Designing a nanobody against ribosome-binding factor A

The target is ribosome-binding factor A from the Parcubacteria group, a bacterial protein that helps the small ribosomal subunit mature. The site spans two helical stretches and a glycine-rich loop, mixing charged and hydrophobic side chains.

Target sequence: MNDSRRQNKVAEAIAHQAGEFLVRYVRGGGALITVTHADIAPDLKQVTIFVSVLPKTLEEKTLKALKRLRTDFHDYLKAKTVLRNVPTVDFAIDLGEHNRQRIDELTRKDITRGDSYTRKP

Starting nanobody: QVQLVESGGGLVQAGGSLRLSCAASGRSVSRMNTAWFRQAPGKEREFVAAVNVLETITYADSVKGRFTISRDNAKNTVFLQMNSLKPEDTAVYYCAATPLSGPLSLPESLDYWGQGTQVTVSS

Structure prediction before any mutation:
Amino acid sequence: MNDSRRQNKVAEAIAHQAGEFLVRYVRGGGALITVTHADIAPDLKQVTIFVSVLPKTLEEKTLKALKRLRTDFHDYLKAKTVLRNVPTVDFAIDLGEHNRQRIDELTRKDITRGDSYTRKP
Amino acid sequence: QVQLVESGGGLVQAGGSLRLSCAASGRSVSRMNTAWFRQAPGKEREFVAAVNVLETITYADSVKGRFTISRDNAKNTVFLQMNSLKPEDTAVYYCAATPLSGPLSLPESLDYWGQGTQVTVSS
Repeated sequence: MNDSRRQNKVAEAIAHQAGEFLVRYVRGGGALITVTHADIAPDLKQVTIFVSVLPKTLEEKTLKALKRLRTDFHDYLKAKTVLRNVPTVDFAIDLGEHNRQRIDELTRKDITRGDSYTRKP
Repeated sequence: QVQLVESGGGLVQAGGSLRLSCAASGRSVSRMNTAWFRQAPGKEREFVAAVNVLETITYADSVKGRFTISRDNAKNTVFLQMNSLKPEDTAVYYCAATPLSGPLSLPESLDYWGQGTQVTVSS
């Protein structure tokens, strides 16, 4: 638990910096890119930045561009953080966000379907 | 240090075609946003076309359907294929680039500029 708290705090700081980096270096061109979280290895040497991309059709293209920018983000972290050793960075699509978005869509549609509209209080 | 060098300009008759090249050094074109601008004598620089790091492409209305921007990462070069040229396309054409996001149609958003290449379209 204490190691998880330290890992979570470092991961949250890196995720925040990733959000700033994407706004500064990647934003535009029809894709909405959101950093959802970061997972850092227990030894703090490797970190994966998870993102969601809308529309989904731009997901592969966007991930490919982000992977080209891994070294740029590593350098950004070196300039923006007090970390003694900046972890090796990678990017990945947040598959959990895909599932949550679909559940929200199904729930919203069920609430608004006609059975509710045909009943009186 | 990023440097941009344009080439491929020249004299062409109306209706003809030219292909401009923007050779970059110091940074990969796949990690930059690149735009073409042009400037006719006595006028301000005007946006022509851009390709960003996500490979999204934007054209000025005046060139849509006639010009095509493309990127060759292996050659570290961005191209502007200009077809169906008109006398009003006569200008010095500039390649410009930035690693930063932002509106690429505004010259002040671009950090690096080439020297320009002259395109002259005779009637």

All structures and outcomes here are model predictions, and experiments might show something different. Numbering is sequential along each chain, with no antibody scheme. Each candidate makes one mutation in the baseline, the best nanobody so far, whose binding loops are called CDR1, CDR2 and CDR3.

Problem: In CDR1, S30 rests against target R68 and hydrogen-bonds to it through the backbone. What does S30->D do?

Solution: It comes out far ahead in the prediction and becomes the baseline. D30 keeps both contacts and adds a salt bridge to R68. The gain may reflect a larger polar side chain meeting the arginine, rather than charge specifically.

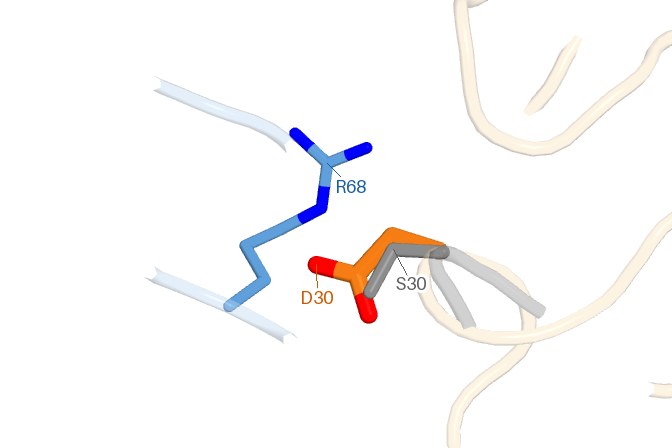
S30->D beside target R68, with the old side chain gray, the new one orange and target residues blue. Each close-up shows one of several predicted models, with close polar atoms joined by dashes; the text follows the consensus of the predictions, so the two can differ.

Problem: N52 in CDR2 only grazes target G28 and G29. How does N52->L fare?

Solution: This candidate underperforms in silico and is dropped. L52 just brushes G29, although binder V53 gains contact with target L69. Leucine may be a poor match for the loop's polar backbone.

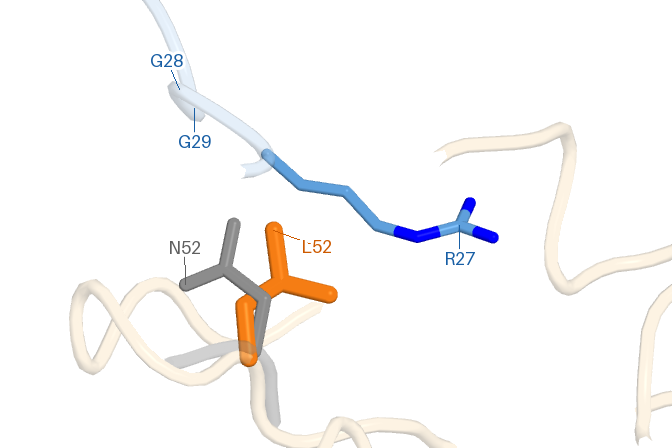
N52->L with target R27, G28 and G29.

Problem: S101 in CDR3 hydrogen-bonds to the backbone of target V23 and R24 and lies against target Y25 and R27. What follows from S101->L?

Solution: The prediction puts it far behind, so serine stays. The model cannot place this binder with confidence. Leucine lacks serine's hydroxyl and probably crowds a close approach to the target backbone.

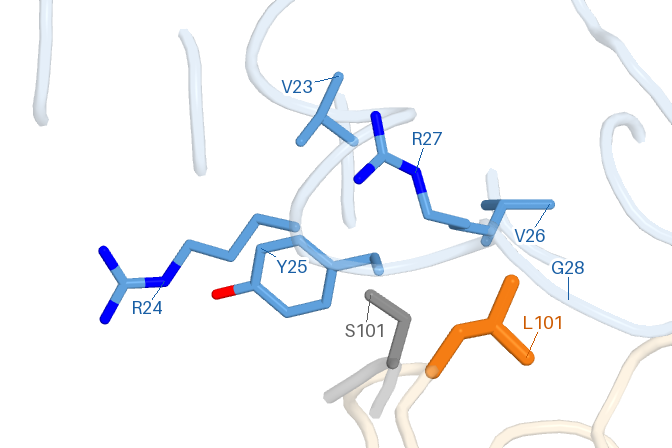
S101->L overlaid on the baseline pose, with target V23 through G28.

Problem: Next door, L100 contacts target R24 and Y25. How does L100->F compare?

Solution: It outperforms the baseline in silico and is kept. F100 touches the same residues, but its flat ring plausibly fits better against arginine and tyrosine.

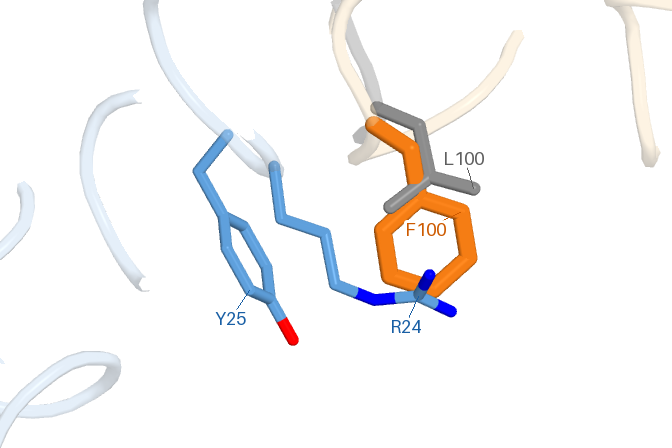
L100->F with target R24 and Y25.

Problem: T56 in CDR2 sits against target G29 and hydrogen-bonds to its backbone. What happens with T56->Y?

Solution: The prediction is about level, and the baseline stands. Y56 still touches G29 but loses the hydrogen bond, suggesting that this bond is dispensable.

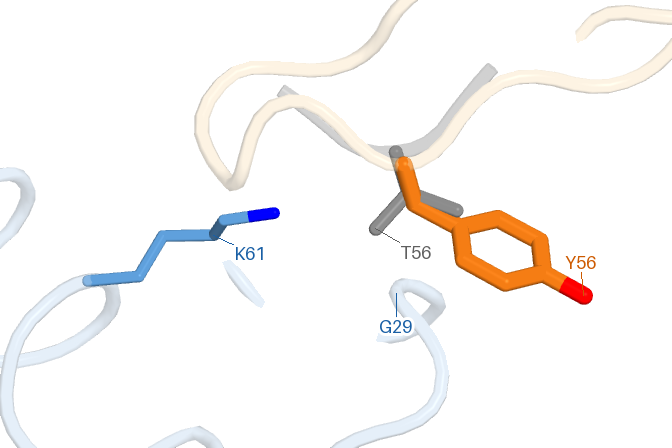
T56->Y with target G29 and K61.

Problem: R31 in CDR1 leans on target L69 and forms a salt bridge with target D72. What is the effect of R31->K?

Solution: Lysine comes out behind in the prediction and is not adopted. It retains both contacts, so they do not explain the result. Arginine's broader charged group may engage the aspartate with better geometry.

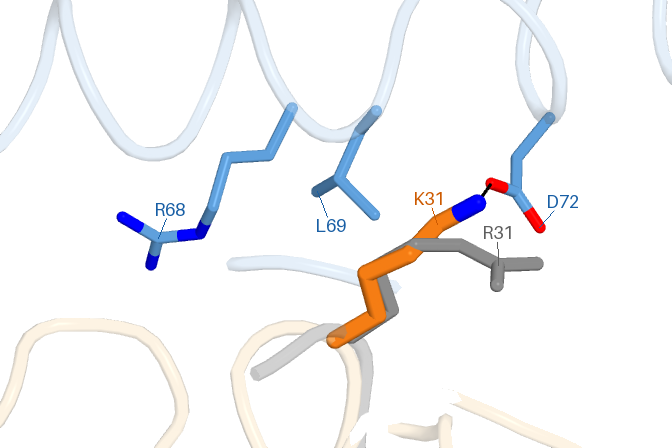
R31->K with target R68, L69 and D72.

Problem: P99 in CDR3 makes only glancing contact with target Y25. Where does P99->L land?

Solution: It roughly ties in silico, so proline remains. L99 settles against Y25, binder L54 reaches target I33, and binder E55 gains a backbone hydrogen bond to target K61. These extra contacts bring no clear benefit.

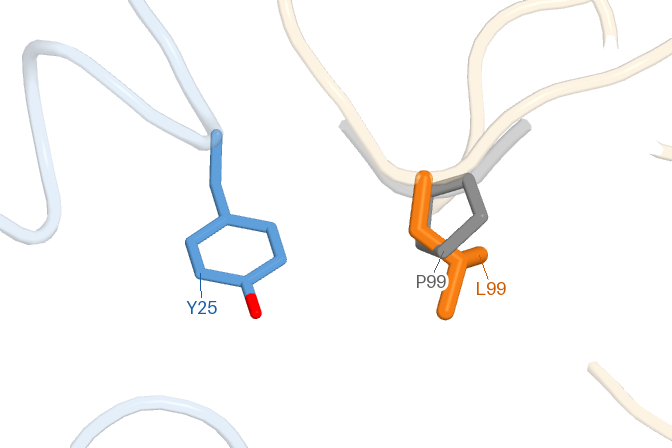
P99->L with target Y25.

Problem: Binder N52 still skims target G28 and G29. What does N52->D change?

Solution: Little changes in the prediction, and asparagine stays. D52 has the same faint contacts, perhaps because it is also polar and nearly the same shape.

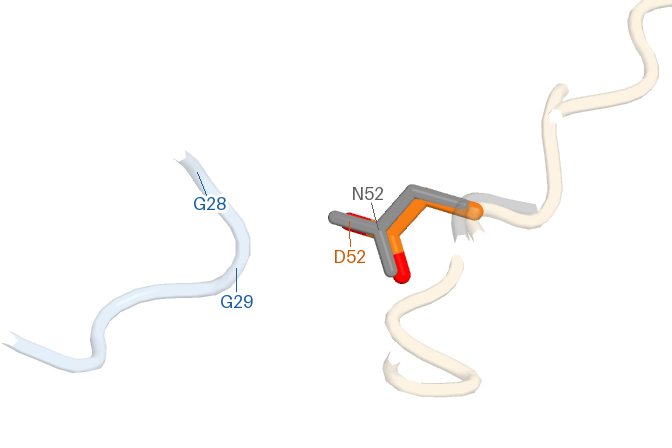
N52->D with target G28 and G29.

Problem: Binder R31 touches target L69 and pairs with target D72. How does R31->P do?

Solution: It underperforms by a wide margin in silico and is discarded. No reliable complex emerges. Proline cannot form the salt bridge and may also distort CDR1.

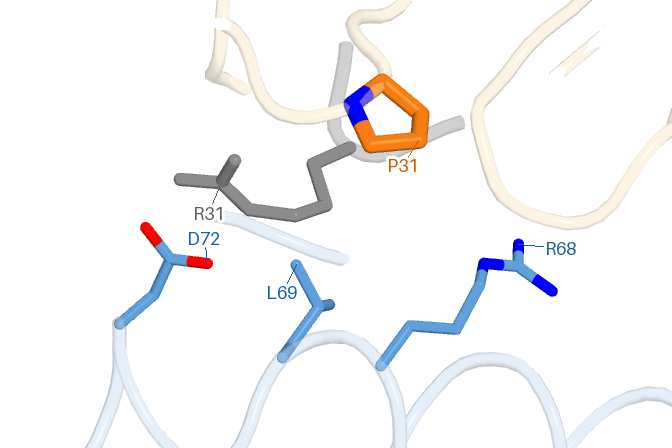
R31->P overlaid on the baseline pose, with target R68, L69 and D72.

Problem: V53 in CDR2 makes a backbone hydrogen bond to target R68. What comes of V53->F?

Solution: The candidate falls behind in the prediction, leaving the baseline unchanged. F53 keeps the bond and contacts target V26 and A65, while binder L54 loses contact with V26. The ring may be too bulky to fit without disturbing its neighbors.

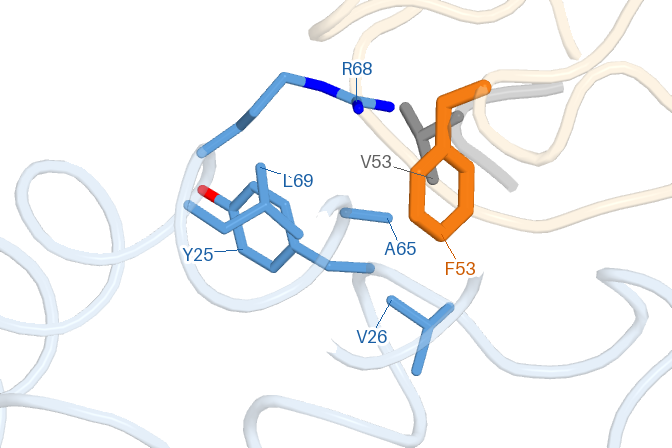
V53->F with target Y25, V26, A65, R68 and L69.

Problem: The binder's R27, in CDR1, forms a salt bridge with target D72. What does R27->D do?

Solution: It comes out far behind in the prediction, and arginine is retained. The binder's placement becomes uncertain. Reversing the charge probably turns attraction to D72 into repulsion.

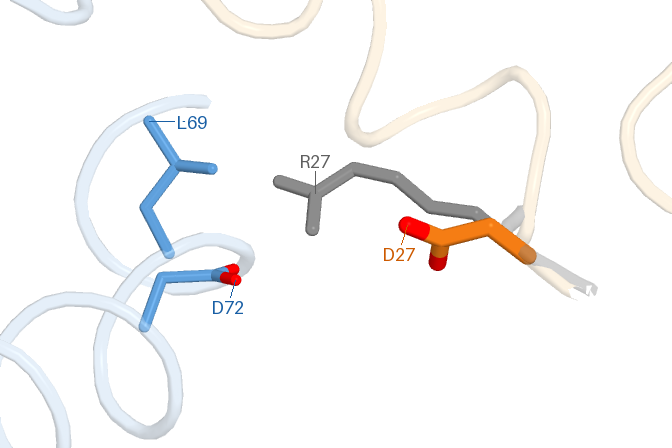
R27->D overlaid on the baseline pose, with target L69 and D72.

Problem: Binder V53 still meets target R68 through a backbone hydrogen bond. How does V53->I fare?

Solution: Isoleucine outperforms valine in silico and joins the baseline. I53 preserves the bond and adds contact with target L69. Its extra carbon seems to fill a small hydrophobic space.

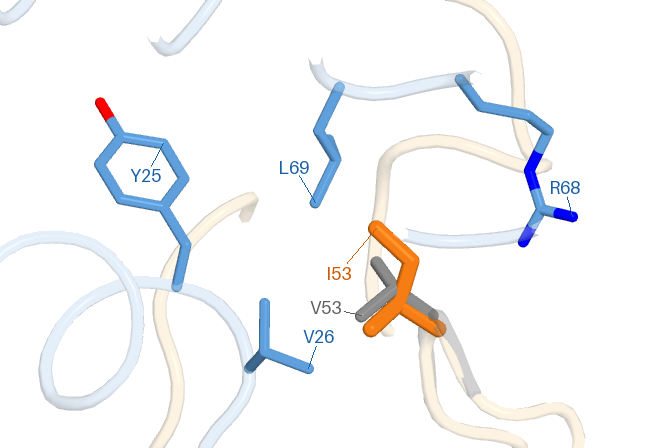
V53->I with target Y25, V26, R68 and L69.

Problem: In this baseline, binder T56 hydrogen-bonds to the backbone of target G29. What follows from T56->L?

Solution: The mutation comes out ahead in the prediction and is carried forward. L56 gives up the bond and lies against target L58, while binder L54 loses contact with target V26. Pairing the leucines likely outweighs those losses.

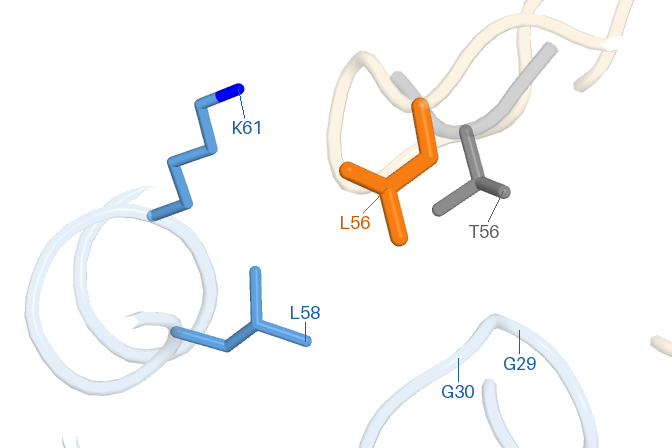
T56->L with target G29, G30, L58 and K61.

Problem: Binder R31 now rests on target R68 and L69 while bridging to target D72. What happens with R31->H?

Solution: In silico it underperforms heavily, so R31 stays. H31 keeps only the R68 contact. Shorter and mostly uncharged, histidine probably cannot substitute as a partner for D72.

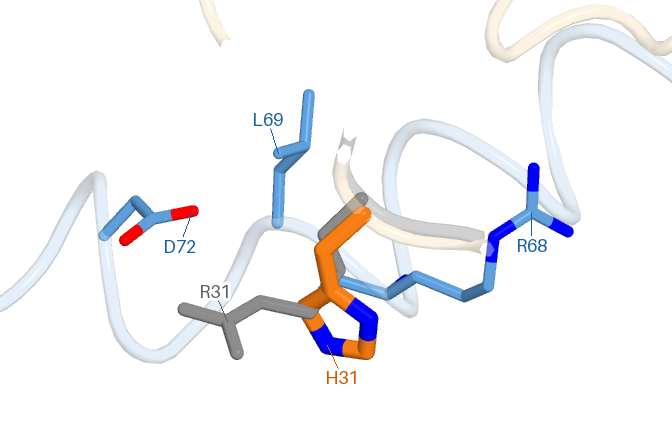
R31->H with target R68, L69 and D72.

Problem: Given the same contacts with target R68, L69 and D72, how does the binder mutation R31->W compare?

Solution: Tryptophan ends up far behind in the prediction and is rejected. The model finds no dependable binding arrangement. A large neutral ring presumably crowds the site while forfeiting the salt bridge.

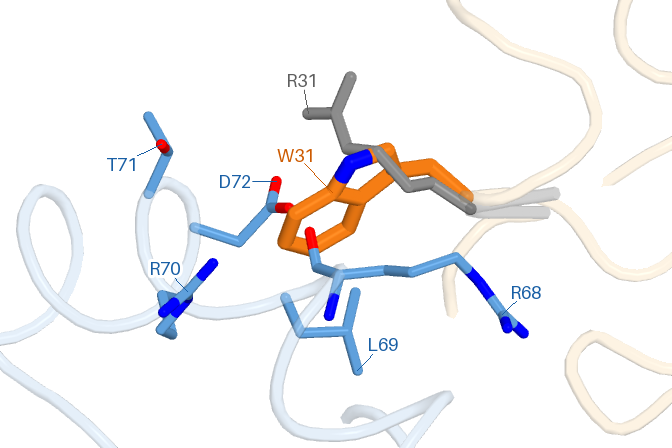
R31->W overlaid on the baseline pose, with target R68 through D72.

Problem: Binder D30 lies against target R68, with a backbone hydrogen bond and a salt bridge to it. What is the effect of D30->Q?

Solution: The two are about even in silico, so aspartate remains. Q30 loses the salt bridge but keeps the other contacts, suggesting that negative charge here is not essential in this baseline.

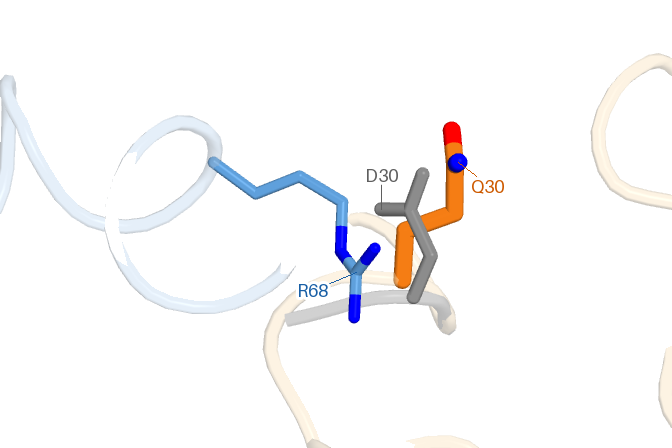
D30->Q with target R68.

The best design carries S30->D, V53->I, T56->L and L100->F. It comes out far ahead of the starting nanobody in the prediction, with a confidently modelled interface.

Final nanobody: QVQLVESGGGLVQAGGSLRLSCAASGRSVDRMNTAWFRQAPGKEREFVAAVNILELITYADSVKGRFTISRDNAKNTVFLQMNSLKPEDTAVYYCAATPFSGPLSLPESLDYWGQGTQVTVSS

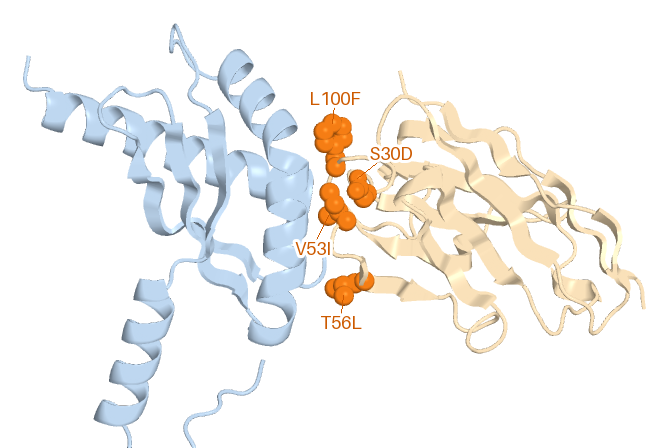
The final complex, with the target pale blue, the binder pale orange and the mutated side chains as orange spheres.

Against this target, the predictions favor arginines at binder positions 27 and 31, both paired with target D72, and a small serine at 101 that hydrogen-bonds to the backbone of target V23 and R24. At binder position 30, facing target R68, aspartate is preferred to serine, and glutamine serves about as well. Around these polar contacts, the favored binder side chains are hydrophobic and sized to fit: isoleucine at 53 against target L69, leucine at 56 against target L58, and phenylalanine at 100 against target R24 and Y25.

The predictions argue against reversing the binder's charge at 27, replacing its arginine at 31 even with lysine, placing leucine at 52 or 101 beside the target backbone, or enlarging 53 to phenylalanine.